Residue replacements in a minibinder against ClpS

Target, the ATP-dependent Clp protease adaptor ClpS from Bacteroidota: MDSNYTSRPQKISSEDTDNQRQASLVLHNDDTNTFDYVMETLVEVCNHSLTQAEQCATITHYKGKCEVRSGPYYEMKELRYQLISRGLKASVDH

Starting minibinder, 86 residues: DDDDDAFDAAEFLRRALDNRPFRSPRMSDSPPVLLRYLIARQEFYIRALREFERRSRSFTRRRAIREMIRWAERNRRLLQRLLAEQ

Structure prediction before any mutation:
Amino acid sequence: MDSNYTSRPQKISSEDTDNQRQASLVLHNDDTNTFDYVMETLVEVCNHSLTQAEQCATITHYKGKCEVRSGPYYEMKELRYQLISRGLKASVDH
Amino acid sequence: DDDDDAFDAAEFLRRALDNRPFRSPRMSDSPPVLLRYLIARQEFYIRALREFERRSRSFTRRRAIREMIRWAERNRRLLQRLLAEQ
């Protein structure tokens, strides 16, 4: 009976590390959407308070972009997809 | 005071904003247009918060609402200063 306990130590692959790295979800200004639509979308997708959403939409207008969330890379990519599907422009930086 | 279930400032304010008497500008509109809208929105927000405060019986809830009003008033003053600089 082979009872040799062989558990290869789990190595953190570069892919796993990249997916767990902190990333930033960035909203970019656009000329299509209303200010309120952007705010409402940030509340729904990014779980902003109304105050956070207003501040982020204002910064986006004035500076051209604003970080709206941060967290694990794979989560930020999923949120980016949701923003884009609702007509906003967004990117993920890490 | 057991009025715990009603302290959802986001929902209260969302309902108030649904009845606002002004339209949202676009993200591409000029800074004075956006600033005037944000000031009007902030003033409407403050009025809604004061109404919510008057309806709240909980000391803790009223105190939280007052803090939100103070923050909103500072933001309004900043927006007014920015508009004046246009």

The site combines a largely hydrophobic region around ClpS Phe35, Val38 and Ala57 with acidic residues, including ClpS Asp36 and Glu54. The binder meets it mainly through a loop and the following helix, helix 2. Nothing here is measured: all structures and effects on binding are predictions from a model. Each round alters the template, the best design so far. Target residues are marked "ClpS" or "target", and all others belong to the binder.

Round 1. The predicted consequence of Ser28Asn with Pro31Asn is strengthened binding. Loop position 28 rests against ClpS Asp31 both before and after. In helix 2, Pro31 only grazes ClpS His61 and Tyr62, whereas Asn31 hydrogen-bonds to the histidine and lies against the tyrosine. These additions may outweigh a lost contact between Leu38 and ClpS Thr58, although neither replacement is tested alone. Both enter the template.

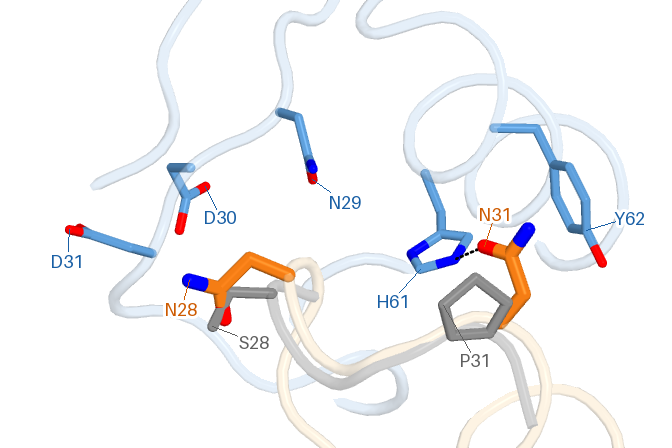
Ser28Asn and Pro31Asn near ClpS Asp31, His61 and Tyr62, with old side chains gray, new ones orange and target residues blue. In every panel, a dashed line is a polar contact in that particular model; some don't hold up in repeat predictions, and the text doesn't count them.

Round 2. The variant with Ala10Asp and Arg20His should bind the target more tightly than the template. In helix 1, position 10 exchanges a marginal contact with ClpS Leu50 for packing against ClpS Ser49. Loop position 20 trades its salt bridge to ClpS Asp36 for a hydrogen bond, and Arg41 gains a salt bridge to ClpS Glu54. The benefit may therefore be partly indirect, and the pair is carried forward together.

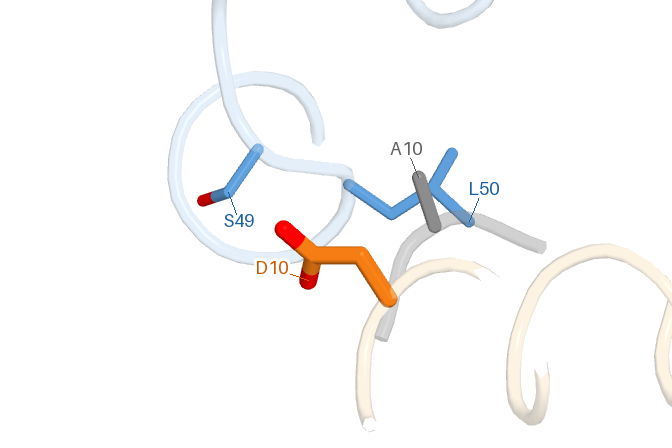
Ala10Asp near ClpS Ser49 and Leu50, with the old binder overlaid on the new pose.

Round 3. Under Met27Glu, predicted binding is far worse. From the loop, Met27 nestles among ClpS Asn29, Phe35, Val38, Ala57, Thr60 and His61, while its backbone hydrogen-bonds to ClpS Asn29, Asn33 and His61. The variant cannot be placed reliably on the target. Burying a carboxylate in this partly nonpolar pocket probably costs too much in lost hydration, and Met27 stays.

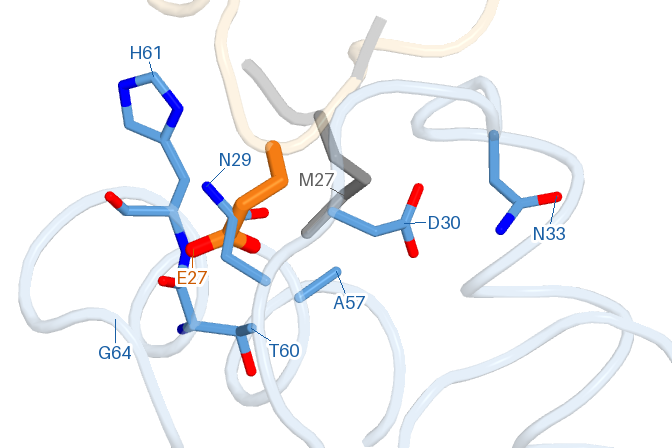
Met27Glu overlaid on the earlier pose, near ClpS Asn29, Ala57, Thr60 and His61.

Round 4. The expected consequence of Leu38Val is roughly preserved binding. Either side chain reaches from helix 2 to ClpS Phe35 and Glu54, suggesting that a smaller hydrophobic residue suffices. Elsewhere, His20 loses its hydrogen bond to ClpS Asp36, while Leu35 meets ClpS Tyr62, Tyr37 meets ClpS Phe35 and Gln42 hydrogen-bonds to ClpS Glu54. With no net advantage, the template keeps Leu38.

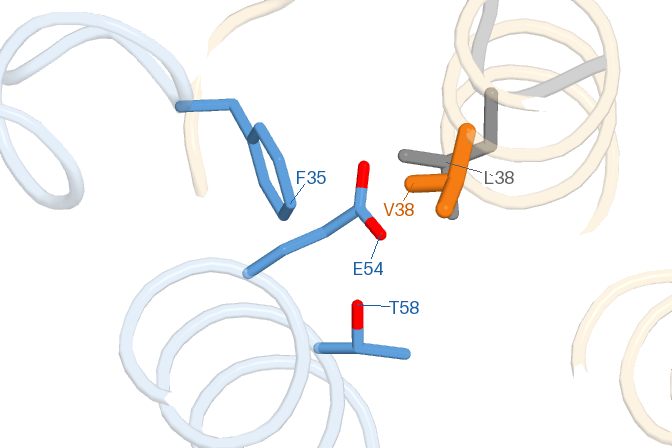
Leu38Val beside ClpS Phe35, Glu54 and Thr58.

Round 5. The Pro25Glu variant should bind much less tightly than the template. Pro25 lies against ClpS Phe35, and their backbones share a hydrogen bond. With glutamate, no dependable binding arrangement emerges. Proline plausibly both stiffens the loop and offers the aromatic ring a nonpolar surface, roles that a flexible, charged residue fills poorly. The replacement is dropped.

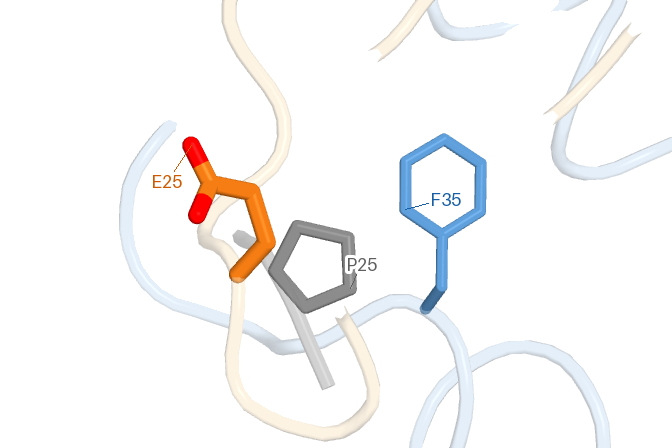
Pro25Glu beside ClpS Phe35.

Round 6. Under Pro25Met with Met27Asp, modelled binding is far worse. The pair removes both the proline ring next to ClpS Phe35 and the methionine in the pocket, leaving the binder's position uncertain. An acid at position 27 could account for this, as in round 3, so the effect of Met25 itself is unknown. Neither is retained.

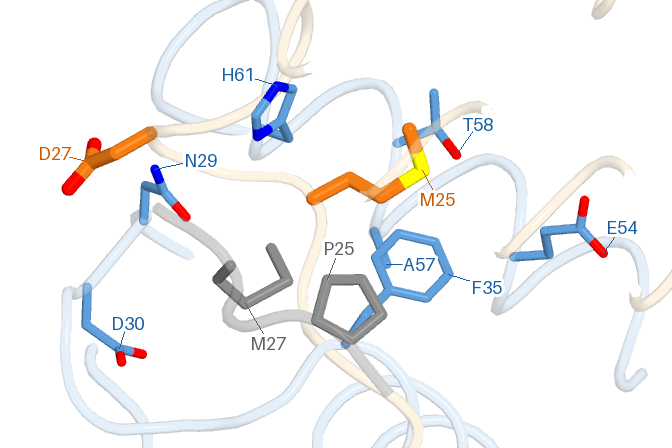
Pro25Met and Met27Asp overlaid on the earlier pose, near ClpS Asn29, Phe35, Ala57 and His61.

Round 7. The computed consequence of Asp10Leu with Asn28Thr is weakened binding. Thr28 keeps the contact that asparagine makes with ClpS Asp31, but Leu10 gives up ClpS Ser49 and finds no stable partner. Arg14 also parts from ClpS Leu50, and Arg41 loses its salt bridge to ClpS Glu54. A looser hold by helix 1 may contribute, though the threonine cannot be excluded. The template is unchanged.

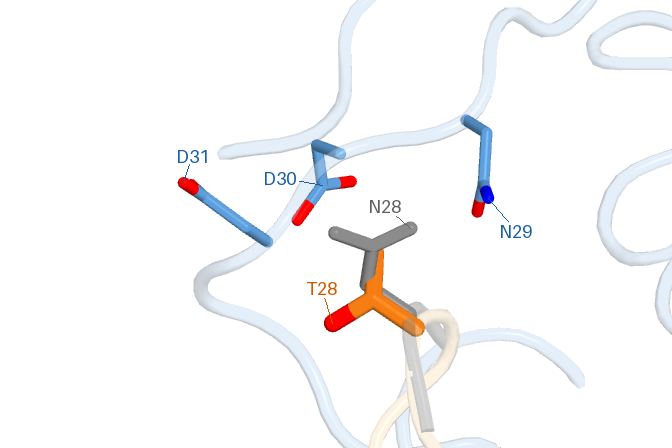
Asn28Thr beside ClpS Asn29, Asp30 and Asp31.

Round 8. The variant with Asp10Leu and Arg14Glu should bind less tightly than the template. Leu10 again lacks a lasting contact, while Glu14 touches ClpS Leu50 as arginine does. Tyr37 no longer packs against ClpS Asp36. Two setbacks sharing Asp10Leu suggest that aspartate suits the polar ClpS Ser49 better, but each involves a second replacement. This pair is also set aside.

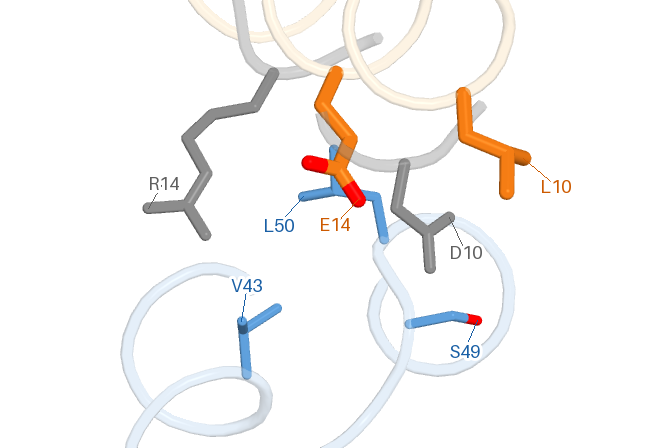
Asp10Leu and Arg14Glu near ClpS Val43, Ser49 and Leu50.

Round 9. Under Asn28Ser with Leu34Asp, binding is expected to be much worse. In the template, Asn28 contacts ClpS Asp31, and Leu34 in helix 2 covers ClpS Phe35 and His61. The variant yields no trustworthy complex. Because the starting design docks with Ser28, the likelier cause is the charge introduced against those rings. Both replacements are discarded.

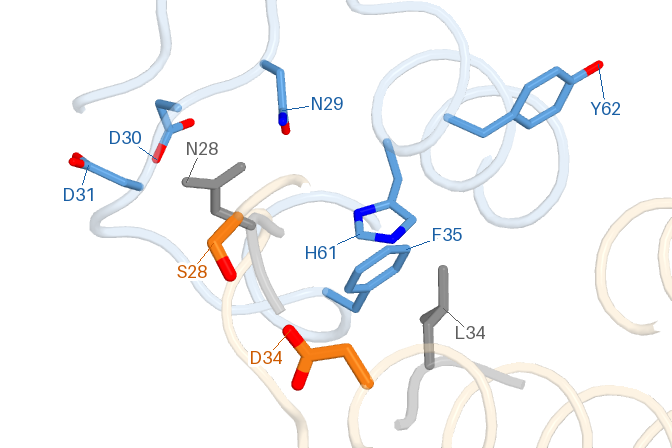
Asn28Ser and Leu34Asp near ClpS Asp31, Phe35, His61 and Tyr62.

Round 10. The predicted consequence of Ser24Lys with Arg26Trp is greatly weakened binding. Ser24 hydrogen-bonds to the backbone of ClpS Phe35 and Asp36; lysine still touches the aspartate but loses these bonds. Trp26 settles against ClpS Thr32, Asn33 and Thr34, where arginine only skims the surface. Meanwhile His20 loses its bond to ClpS Asp36, and Pro25 its packing on ClpS Phe35. The added bulk apparently cannot make up for the loop's disturbed fit, and neither replacement is kept.

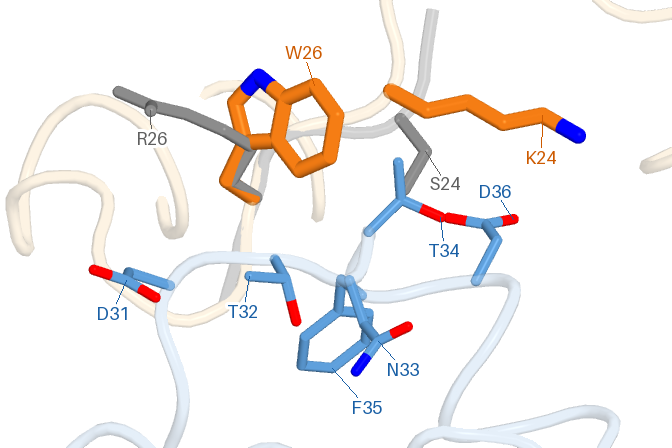
Ser24Lys and Arg26Trp along ClpS Asp31 to Asp36.

Round 11. The Leu34Arg variant should bind far less tightly than the template. The leucine contacting ClpS Phe35 and His61 is gone, and the binder has no well-defined placement. Taken with round 9, this single replacement suggests that the position needs a compact nonpolar side chain and accepts neither charge. Leu34 remains.

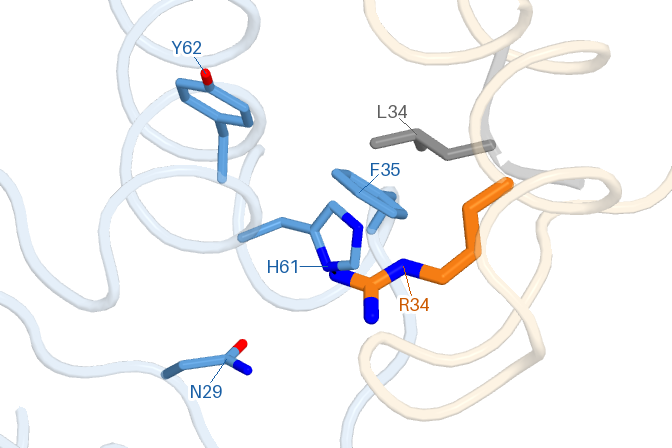
Leu34Arg near ClpS Asn29, Phe35, His61 and Tyr62.

Round 12. Under Leu13Tyr with Met27His, computed binding is far worse. Leu13 in helix 1 normally meets ClpS Leu50, but the variant's contacts cannot be assigned with confidence. A rigid, polar histidine may fit the pocket less well than flexible methionine, and the larger tyrosine could also interfere. The template stands.

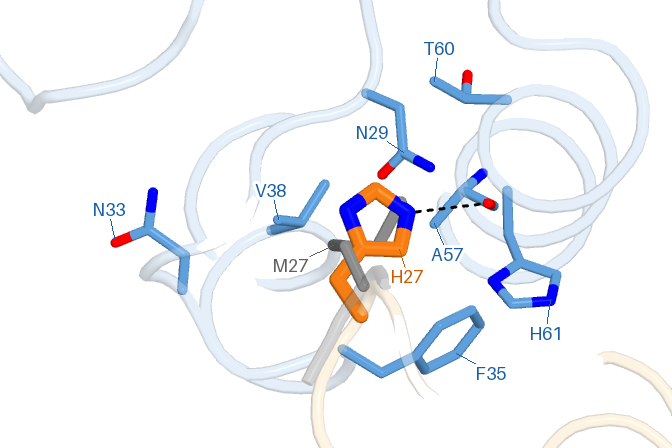
Met27His among ClpS Phe35, Val38, Ala57, Thr60 and His61.

Round 13. The modelled consequence of Arg26Leu is essentially preserved binding. Arginine brushes ClpS Asp31, Asn33, Thr34 and Phe35, whereas leucine rests on ClpS Thr34. This loop side chain seems to contribute little, despite its sensitive neighbours, and Arg26 is retained.

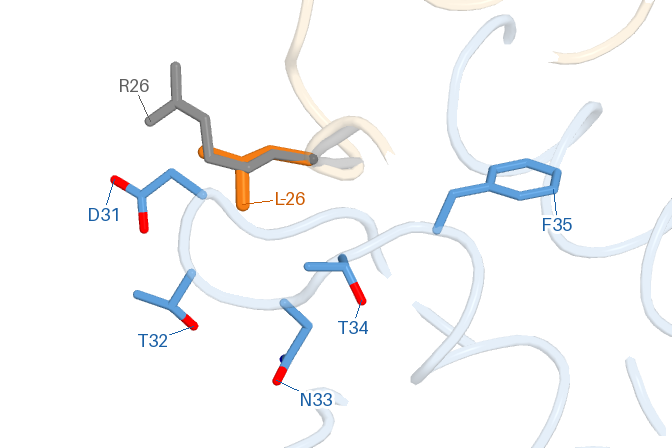
Arg26Leu along ClpS Asp31 to Phe35.

Round 14. The variant with Arg14Ile and Met27Lys should bind much less tightly than the template. It replaces the arginine touching ClpS Leu50 and the pocket methionine, and no reliable docking results. Lysine is long and flexible like methionine, but its charged tip is probably costly to bury. The contribution of Ile14 cannot be separated, and neither is adopted.

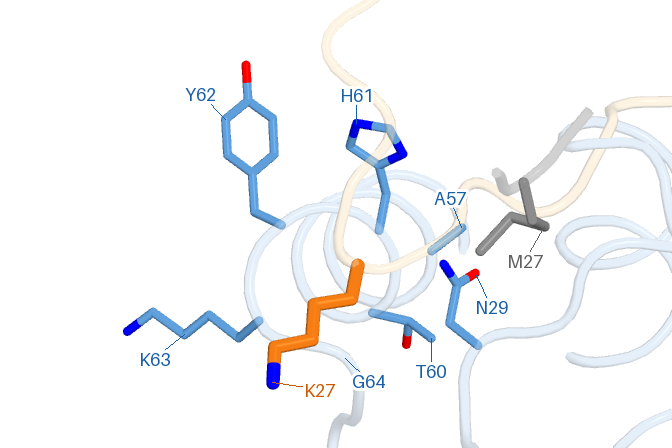
Met27Lys overlaid on the earlier pose, near ClpS Asn29, Ala57, Thr60 and His61.

Round 15. Under Gln42Tyr, predicted binding is better. In the template, Gln42 in helix 2 has no persistent partner on the target. Tyrosine both packs against ClpS Glu54 and hydrogen-bonds to it, probably because its ring adds surface and holds a hydroxyl within reach of the acid. Tyr42 joins the template.

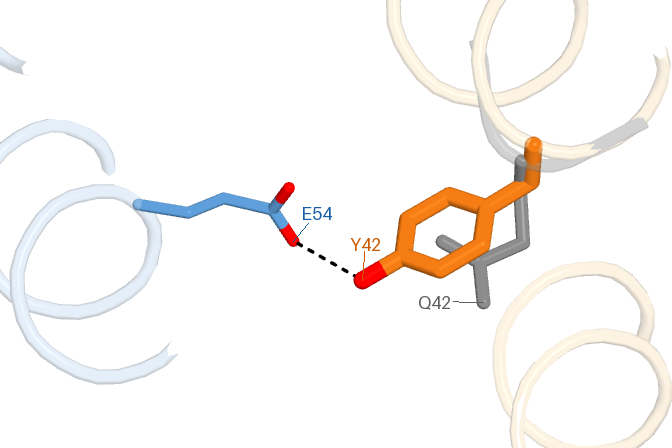
Gln42Tyr beside ClpS Glu54.

Round 16. The expected consequence of Asp29Ala is sharply weakened binding. Loop residue Asp29 makes only glancing contact with ClpS His61, and alanine has no consistent contact. Yet the binder shifts: Met27 loses its packing and backbone hydrogen bond with ClpS Asn29, and Tyr37 its packing with ClpS Asp36. The aspartate's own contacts do not explain so large an effect; it may help shape the loop. Asp29 is kept.

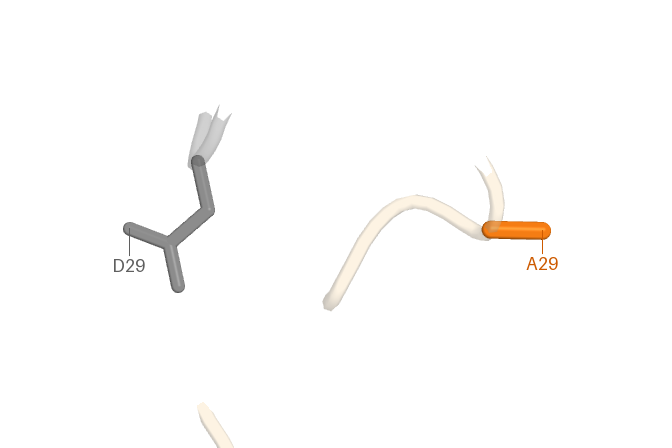
Asp29Ala, with the old binder overlaid on the new pose and no target residue close enough to draw.

The best design is that of round 15, which carries Ala10Asp, Arg20His, Ser28Asn, Pro31Asn and Gln42Tyr. It is predicted to bind far better than the starting design, with a confidently modelled interface.

Final sequence: DDDDDAFDADEFLRRALDNHPFRSPRMNDSNPVLLRYLIARYEFYIRALREFERRSRSFTRRRAIREMIRWAERNRRLLQRLLAEQ

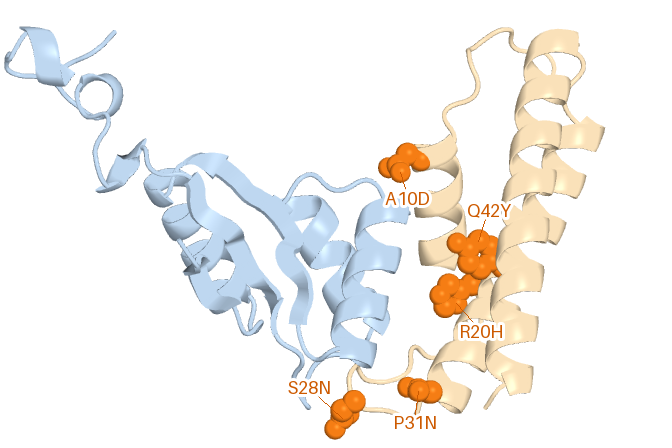
The final complex, with ClpS pale blue, the binder pale orange and side chains that differ from the start as orange spheres.

The predictions favor a hydrophobic centre, with Met27 in the pocket, Pro25 against ClpS Phe35, and Leu34 over ClpS Phe35 and His61. They also favor keeping Asp29 and the small hydroxyl side chain of Ser24, which bonds to the target backbone. Position 38 accepts leucine or valine, and position 26 arginine or leucine.

Around this centre, the favored design uses polar partners. His20, Tyr37 and Arg41 engage ClpS Asp36, Arg41 and Tyr42 engage ClpS Glu54, and Asn31 bonds to ClpS His61. In the final model, Asp10 bonds to the backbone of ClpS Leu50. Of the adopted replacements, only Gln42Tyr is shown to help on its own. The predictions argue against glutamate at position 25, charge at 27 or 34, and alanine at 29. Less certainly, because they appear only in pairs, leucine at 10, lysine at 24 and histidine at 27 are also disfavored.